# A nanobody against a LUD domain-containing protein

The target was a LUD domain-containing protein from Thermodesulfobacteriota, possibly one domain of a longer chain. The site spanned strands, helices and loops, mixing hydrophobic side chains with charged ones and histidines. All structures and binding outcomes described here were computed rather than measured.

Target sequence: MDDNQLWHRRTLMEKAGKSLEKNGFAVSLHDDADGARAHLLAACNRAQTIGFGGSMSVAALGIARDLAGEGKTLLVHSRAGLTSEERLRIMQEQLCCDLFLTGTNALTLQGQLVNIDATGNRVGAMAFGPKQVIIVAGVNKIVADLEAALKRVREVASPPNARRLGYNTPCAKTGICSDCDSPERICRITTILDRRPRLTDVHVCLVGADLGY

Starting nanobody: QVQLQESGGGLVQAGGSLRLSCAASGNGVSNPFFGWYRQAPGKERELVASISSVGSTNYADSVKGRFTISRDNAKNTVYLQMNSLKPEDTAVYYCAATVLPSTLRSPDDEDFYDYWGQGTQVTVSS

Co-folded model of the target and the binder:
Amino acid sequence: MDDNQLWHRRTLMEKAGKSLEKNGFAVSLHDDADGARAHLLAACNRAQTIGFGGSMSVAALGIARDLAGEGKTLLVHSRAGLTSEERLRIMQEQLCCDLFLTGTNALTLQGQLVNIDATGNRVGAMAFGPKQVIIVAGVNKIVADLEAALKRVREVASPPNARRLGYNTPCAKTGICSDCDSPERICRITTILDRRPRLTDVHVCLVGADLGY
Amino acid sequence: QVQLQESGGGLVQAGGSLRLSCAASGNGVSNPFFGWYRQAPGKERELVASISSVGSTNYADSVKGRFTISRDNAKNTVYLQMNSLKPEDTAVYYCAATVLPSTLRSPDDEDFYDYWGQGTQVTVSS
């Protein structure tokens, strides 16, 4: 990536960051995943219960692995060996943890966080419940506006998520969103955070790398 | 933990200029939210200026137009350029920082900041 592409990415992050701050979010900017990882680990040290929203952006940073055995409660609903009941309980506990770590499907230059979710635990926790939420977003998530955000979520983020989670949707087979009527449709809840929810401490960690879907 | 190291204080004549610096170091420190506070003898400590991780600034009314806060993200360093200094600006100046700023507190609240420098004396003679 040449200096002009790096300049463009940095400029988009700065513009999105200022808009997010204007909308009430706290913002940090990181050149790469290592800086973001260090930042998130520092936040985790202050928390006892830490929820994970199933984000591929957060998973790429390896936070849950690094915190294992440090006496903290890690609420990872995707952990192997869980029964369906245990998984549901963990997802419910994520809504009241000290720190909830997640990504976002899209982020607009106007400072909006746009997500489509299936179960609702992730977008619910982003809006209300945890004492603090940290959202990790790679520069690949920044889009021009709400219309572009909704398009990104359906066309870029959702098909690989449907496939990763093993759902039998048209997009998991074709790679193309058809706004399906499949009984296994994962696009069930659309949320737009226009401003920081009044009672939730929300921090957005912008990273100058491609992270997640 | 984050450590803050201030520099640049001293004695200056009224109308003069002075530049304060504060470097943040420590494991996990990246792009802190910085504030400069000051405390004159016999007075309460007050916010002078603050700067967010993305460069958004705020100034106390008493220094607006005379002082400029800036940051160097590569060095995790905040600066306070103080121009047109007055005897009333005489105080101990403190650097303050947090890496995880609360969105539920104001930067005017000292509890917003997790880390504080030891302070540097600025004396403005008439």
């Amino acid at each position: 990536m040449d200096d002009n592409q790096l300049w463009h990415r940095r400029t988009l992050m700065e513009k999105a960051g200022k808009s997010l701050e204007k909308n009430g979010f706290a913002v940090s900017l990181h050149d790469d995943a290592d800086g973001a990882r260090a930042h998130l680990l520092a936040a985790c040290n202050r928390a006892q219960t830490i929820g994970f929203g199933g984000s591929m952006s957060v998973a790429a940073l390896g936070i849950a692995r690094d915190l294992a055995g440090e006496g903290k409660t890690l609420l990872v609903h995707s952990r192997a060996g869980l029964t369906s009941e245990e998984r549901l309980r963990i997802m419910q506990e994520q809504l009241c943890c000290d720190l909830f770590l997640t990504g976002t499907n899209a982020l607009t230059l106007q400072g909006q966080l746009v997500n489509i979710d299936a179960t609702g635990n992730r977008v619910g926790a982003m809006a209300f419940g945890p004492k603090q939420v940290i959202i990790v977003a790679g520069v690949n998530k920044i889009v021009a506006d709400l219309e572009a955000a909704l398009k990104r979520v359906r066309e870029v983020a959702s098909p690989p998520n449907a496939r990763r989670l093993g759902y039998n949707t048209p997009c998991a087979k074709t790679g193309i969103c058809s706004d399906c009527d499949s009984p296994e449709r994962i696009c069930r809840i659309t949320t737009i955070l226009d401003r920081r929810p009044r009672l939730t401490d929300v921090h957005v960690c912008l990273v100058g790398a491609d992270l997640g879907y | 933990q984050v450590q803050l190291q201030e520099s640049g204080g001293g004695l200056v004549q009224a109308g003069g200029s002075l530049r304060l610096s504060c470097a943040a170091s420590g494991n996990g420190v990246s792009n802190p939210f910085f504030g400069w506070y000051r405390q004159a003898p016999g007075k309460e400590r007050e916010l002078v200026a603050s700067i967010s991780s993305v460069g958004s600034t705020n100034y106390a009314d008493s220094v607006k137009g005379r002082f400029t806060i800036s940051r160097d993200n590569a060095k995790n360093t905040v600066y306070l350029q103080m121009n047109s200094l007055k005897p009333e600006d005489t105080a101990v100046y403190y650097c303050a920082a947090t890496v995880l700023p609360s969105t539920l507190r104001s930067p005017d609240d000292e509890d917003f900041y997790d880390y504080w420098g030891q302070g540097t004396q600025v004396t403005v003679s008439s």

Numbering runs sequentially along each chain, not by an antibody scheme. At the start, the binder's CDR1 loop reached the backbone of target Leu29, CDR2 sat against Glu21 and Val27, and CDR3 stretched from His39 and Arg46 to Asp201.

## The three loops on the site

Round 1 tried G28H+S52A+S102N, which ranked far worse than the start. Binder Ser52 had hydrogen-bonded to target Glu21, while Gly28 and Ser102 had only grazed the surface. Alanine cannot make that bond, but the variant could not be placed reliably, and no single mutation could be blamed.

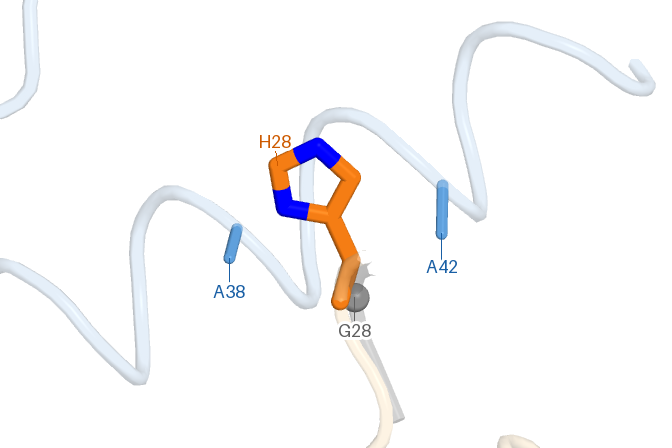
G28H overlaid on the earlier pose near target Ala38 and Ala42, with the old residue gray, the new one orange and target residues blue. Dashes in these pictures mark polar contacts in a single prediction; the text goes by what most predictions agree on, which may be fewer bonds.

In round 2, V54R+L100F+P101W also ranked far worse. Binder Val54 had rested on target Gly17, Lys18, Glu21, Val27 and Leu29, and binder Leu100 on His39 and Ala43. No dependable pose emerged, perhaps because three larger side chains, one charged, were too much to accommodate.

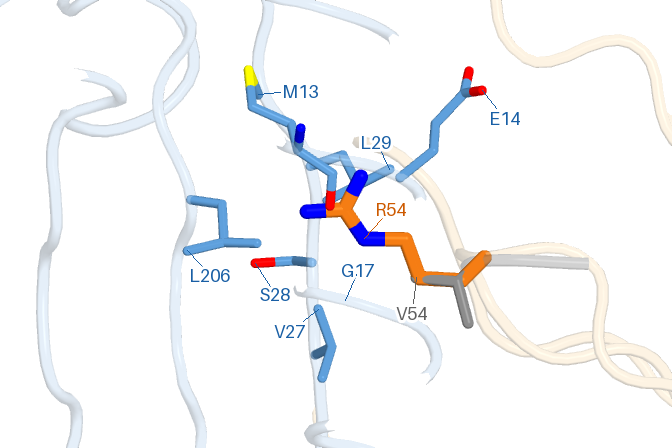
V54R overlaid on the earlier pose near target Glu14, Gly17, Val27 and Leu29.

With P101Q alone, round 3 gave what was expected to be a far weaker binder. The proline had only brushed target Ala26, Asp201 and His203, yet without it the binding position became uncertain. Its rigid ring may have held CDR3 in shape.

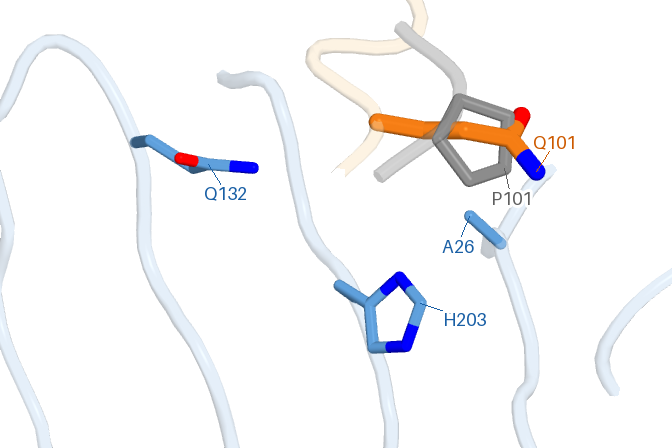
P101Q overlaid on the earlier pose near target Ala26, Gln132 and His203.

Round 4 introduced G28H+S53Y+V54F, which ranked better and became the current lead. Binder His28 lay against target Asp34 and Gly35, with a backbone hydrogen bond to His39. Tyr53 exchanged the serine's bond to the target Val27 backbone for bonds to Arg10 and Glu14, and leaned on Glu14 and Leu29. Phe54 kept the valine's partners and added target Glu14.

CDR3 adjusted too: binder Val99 met target His39, the Pro101 backbone bonded to His203, and Ser102 bonded to Asp201. Binder Leu100 left target Ala43, and Thr103 lost its backbone bond to Arg196. The CDR2 aromatics plausibly covered the surface between helix and strand more fully, although the three mutations' contributions could not be separated.

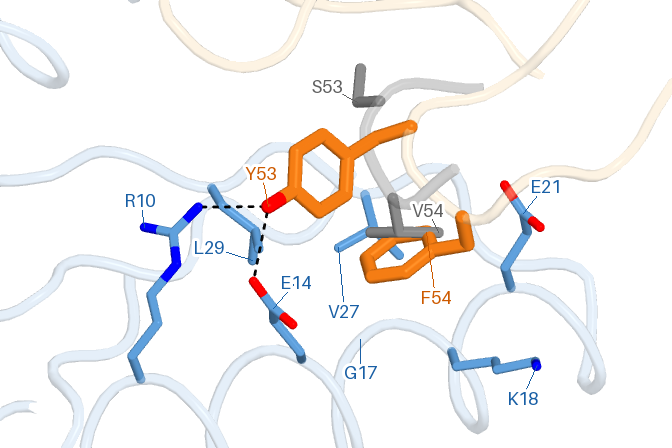
V54F and S53Y with target Arg10, Glu14, Gly17, Lys18, Glu21, Val27 and Leu29.

## Around target Asp201 and Glu21

The modelled interaction got stronger with L104G in round 5, and the mutation was carried forward. Leucine had rested against target Asp201, whereas glycine hydrogen-bonded to it through the backbone. A carboxylate is a poor partner for a greasy side chain, and glycine's flexibility probably let CDR3 offer a polar group instead.

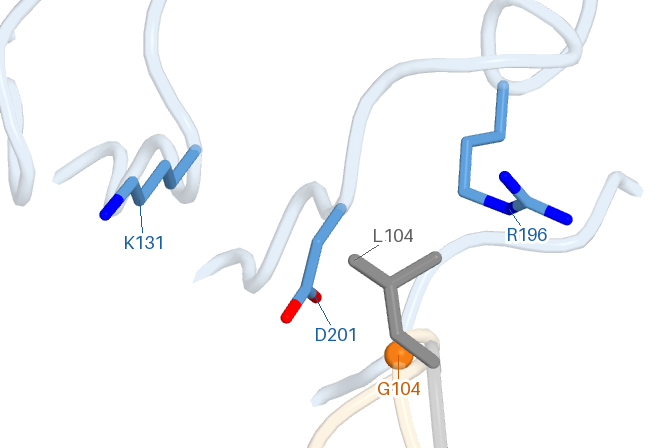
L104G with target Lys131, Arg196 and Asp201.

Round 6 tested S52Y, which ranked far worse than the current lead. The serine had bonded to target Glu21, and the variant had no convincing pose. Tyrosine carries its hydroxyl much farther out, probably too far for this spot.

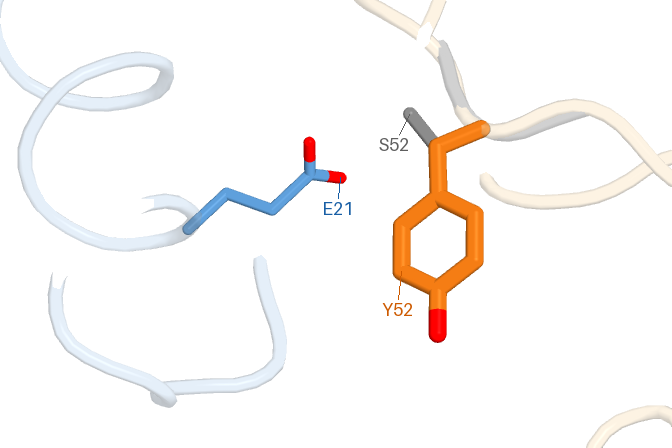
S52Y overlaid on the earlier pose beside target Glu21.

N31I+S56R+S102Y, in round 7, made the modelled interaction far weaker. Binder Arg56 turned a hydrogen bond with target Glu21 into a salt bridge, but Tyr102 lost the serine's bond to Asp201 and merely lay against it and Gln132. Ile31 found no steady partner, and although binder Val29 gained target His30, His28 lost its hold on Asp34, Gly35 and His39. The salt bridge apparently could not offset the losses.

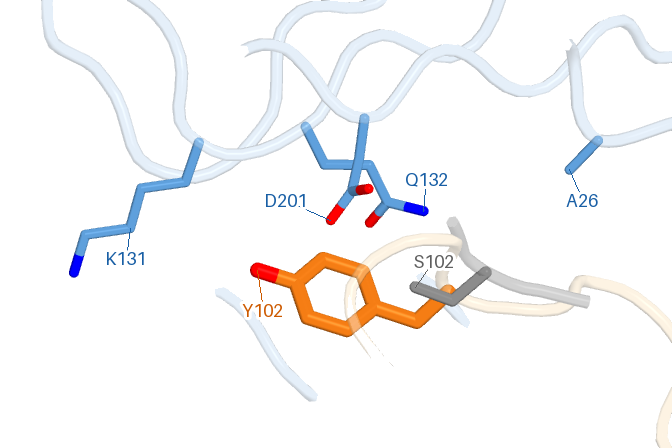
S102Y with target Ala26, Lys131, Gln132 and Asp201.

## The helices and the neighbouring strands

Round 8 combined S30A+Y53H+S102Q and ranked far worse. Each replaced side chain had been hydrogen-bonded to the target: Ser30 to His30, Tyr53 to Arg10 and Glu14, and Ser102 to Asp201. Disturbing all three loops together may explain why no trustworthy pose was found.

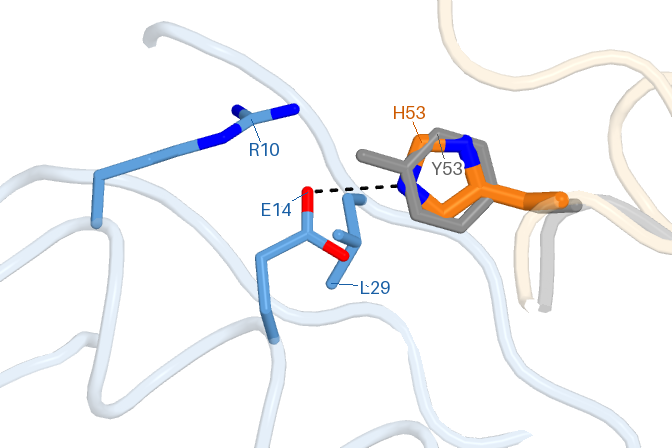
Y53H with target Arg10, Glu14 and Leu29.

After L100A in round 9, the nanobody was expected to be a far weaker binder. Leucine had packed against target His39 and His203, which alanine scarcely reached, and binder His28 lost its backbone bond to His39. Leucine's bulk seemed necessary to span these histidines.

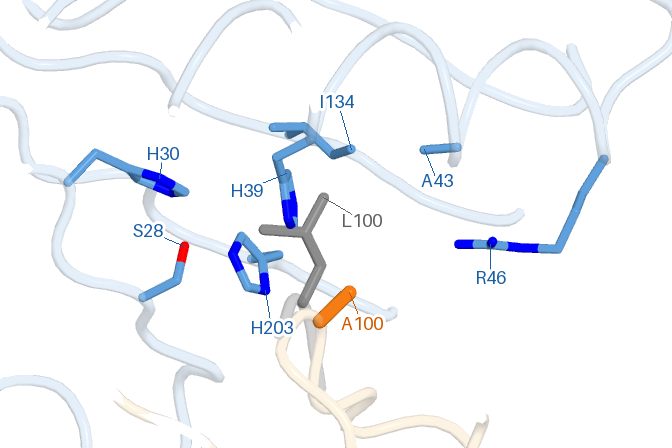
L100A among target His30, His39, Ile134 and His203.

In round 10, F54D+V99H+P101F ranked far worse. The mutations replaced the ring over target Val27 and Leu29, the valine on His39 and the proline on His203, leaving the pose unresolved. Aspartate may have been repelled by target Glu14 and Glu21, though losing the proline had already proved costly alone.

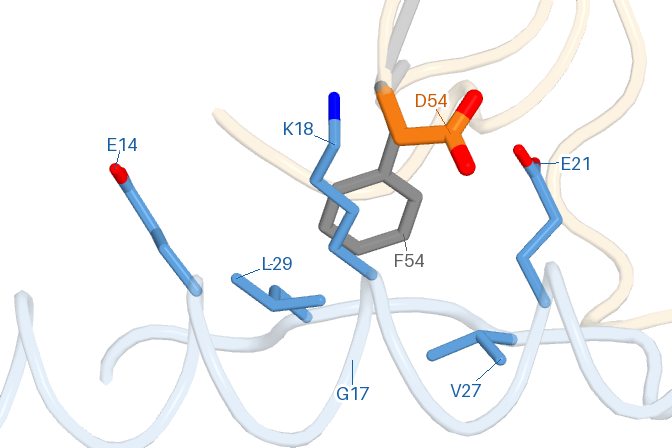
F54D overlaid on the earlier pose near target Glu14, Glu21, Val27 and Leu29.

## CDR1 and the far end of CDR3

Round 11 tried D108S, which ranked better and joined the current lead. Neither aspartate nor serine made steady contact with the target, so the contacts did not explain the gain.

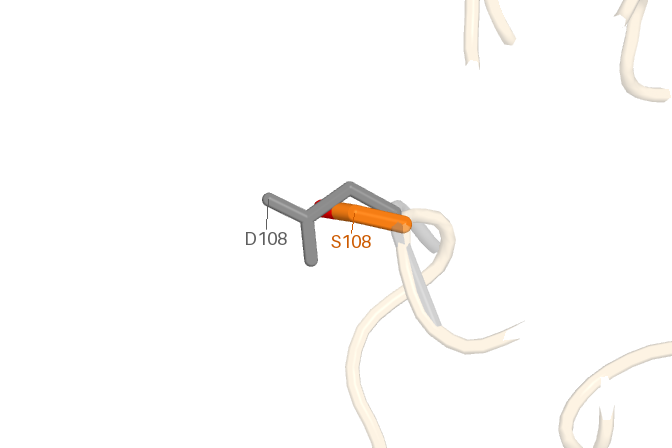
D108S, with no target residue close enough to draw.

With S30V in round 12, the modelled interaction became far weaker. The binder serine's hydrogen bond to target His30 gave way to glancing contact with Leu29 and His30, suggesting that the hydroxyl was what mattered.

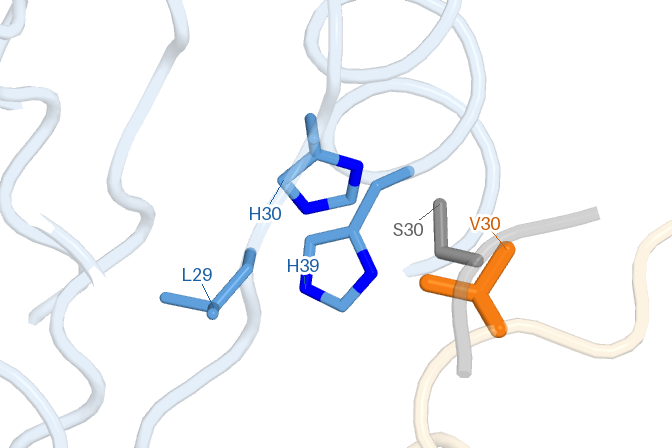
S30V with target Leu29, His30 and His39.

H28L ranked far worse in round 13. Leucine kept the backbone bond to target His39 but sat on Ala38 instead of Asp34 and Gly35, while binder Ser30 gained a bond to the target Leu29 backbone. A polar ring probably suited the acidic end of this helix better than a hydrocarbon did.

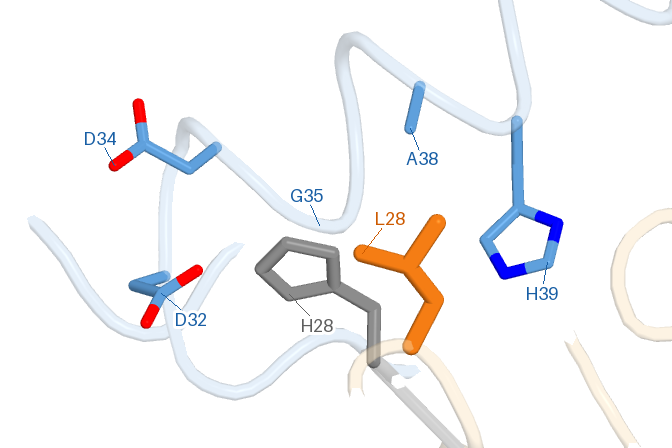
H28L with target Asp34, Gly35, Ala38 and His39.

Round 14, Y115M, yielded what was expected to be a much weaker binder. Tyrosine had only skimmed target His39, and methionine had no steady contact, yet the pose shifted. Binder His28 lost its bond to His39, and Tyr53 its bonds to Arg10 and Glu14, despite new contacts from binder Ser30, Pro32 and the Tyr53 backbone. Tyr115 may have supported the nanobody's own loops.

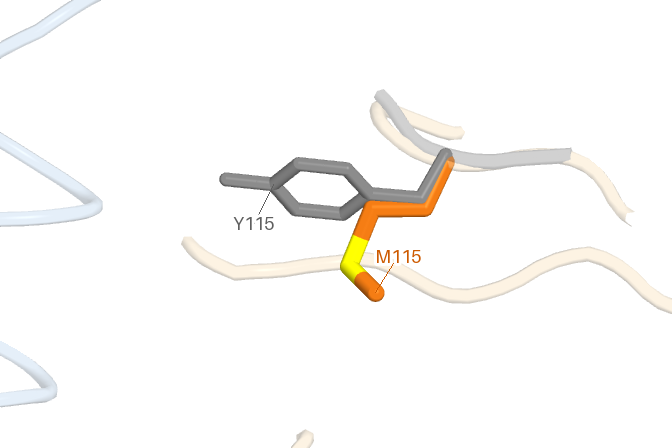
Y115M with the old binder laid onto the new pose and no target residue close enough to draw.

## Around target Leu29 and His30

Round 15 brought S30T+F54K+L100Y, which ranked far worse. In the current lead, binder Ser30 bonded to target His30, Phe54 covered Val27 and Leu29, and Leu100 nestled against His39, Leu40 and His203. The variant had no reliable placement, so the effects of added bulk and charge could not be separated.

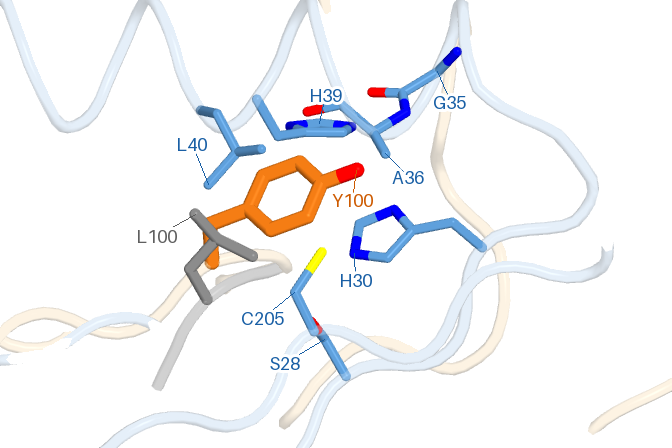
L100Y overlaid on the earlier pose near target His30, His39 and Leu40.

F54Q alone left the modelled interaction far weaker in round 16. Phenylalanine had covered the target from Glu14 and Gly17 across to Val27 and Leu29, and glutamine gave no credible pose. Despite its charged residues, this patch apparently needed a nonpolar partner, consistent with the variants carrying arginine, aspartate or lysine here.

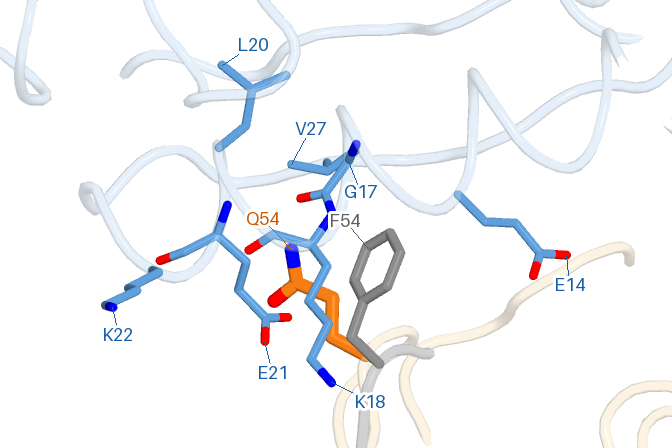
F54Q overlaid on the earlier pose near target Gly17, Lys18, Glu21 and Val27.

In round 17, S30Y ranked worse. Tyrosine lay against target Asp31 but gave up the bond to His30, a loss that the new packing seemingly did not repay.

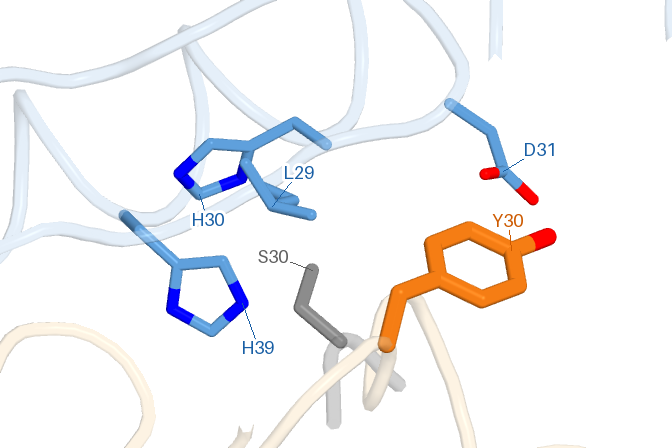
S30Y with target Leu29, His30, Asp31 and His39.

## The whole interface

The best design was that of round 11, carrying G28H+S53Y+V54F+L104G+D108S. It ranked far better than the start, and its interface was predicted with moderate confidence.

Final sequence: QVQLQESGGGLVQAGGSLRLSCAASGNHVSNPFFGWYRQAPGKERELVASISYFGSTNYADSVKGRFTISRDNAKNTVYLQMNSLKPEDTAVYYCAATVLPSTGRSPSDEDFYDYWGQGTQVTVSS

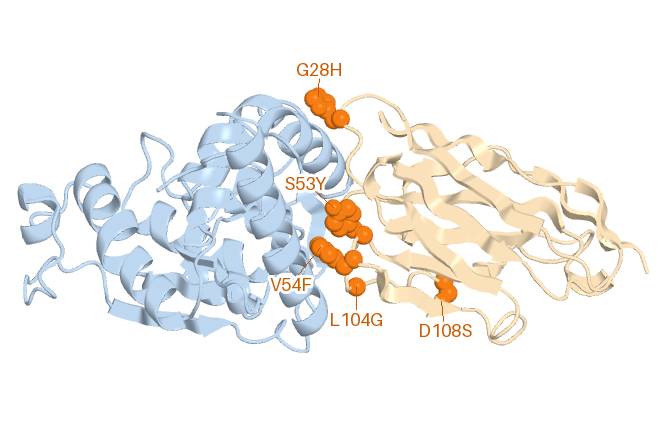
The final complex, with the target pale blue, the binder pale orange and side chains that differ from the start as orange spheres.

In the binder's CDR2, the predictions favored Tyr53 reaching target Arg10 and Glu14, a nonpolar Phe54 over Gly17, Val27 and Leu29, and small hydroxyl side chains at 52 and 56 facing Glu21. In CDR1, they favored histidine at 28 against target Asp34 and Gly35, and serine at 30 bonded to His30.

In CDR3, they favored Val99 and Leu100 on target His39, Pro101 against His203, and small residues at 102 to 104 hydrogen-bonding to Asp201. Binder Asp114 retained its salt bridge to target Arg46 but was never varied. Away from close contact, serine was preferred to aspartate at 108, and tyrosine to methionine at 115. The predictions argued against polar or charged residues at binder position 54, larger replacements for Ser30 or Ser52, leucine at 28, trimming Leu100 and replacing Pro101.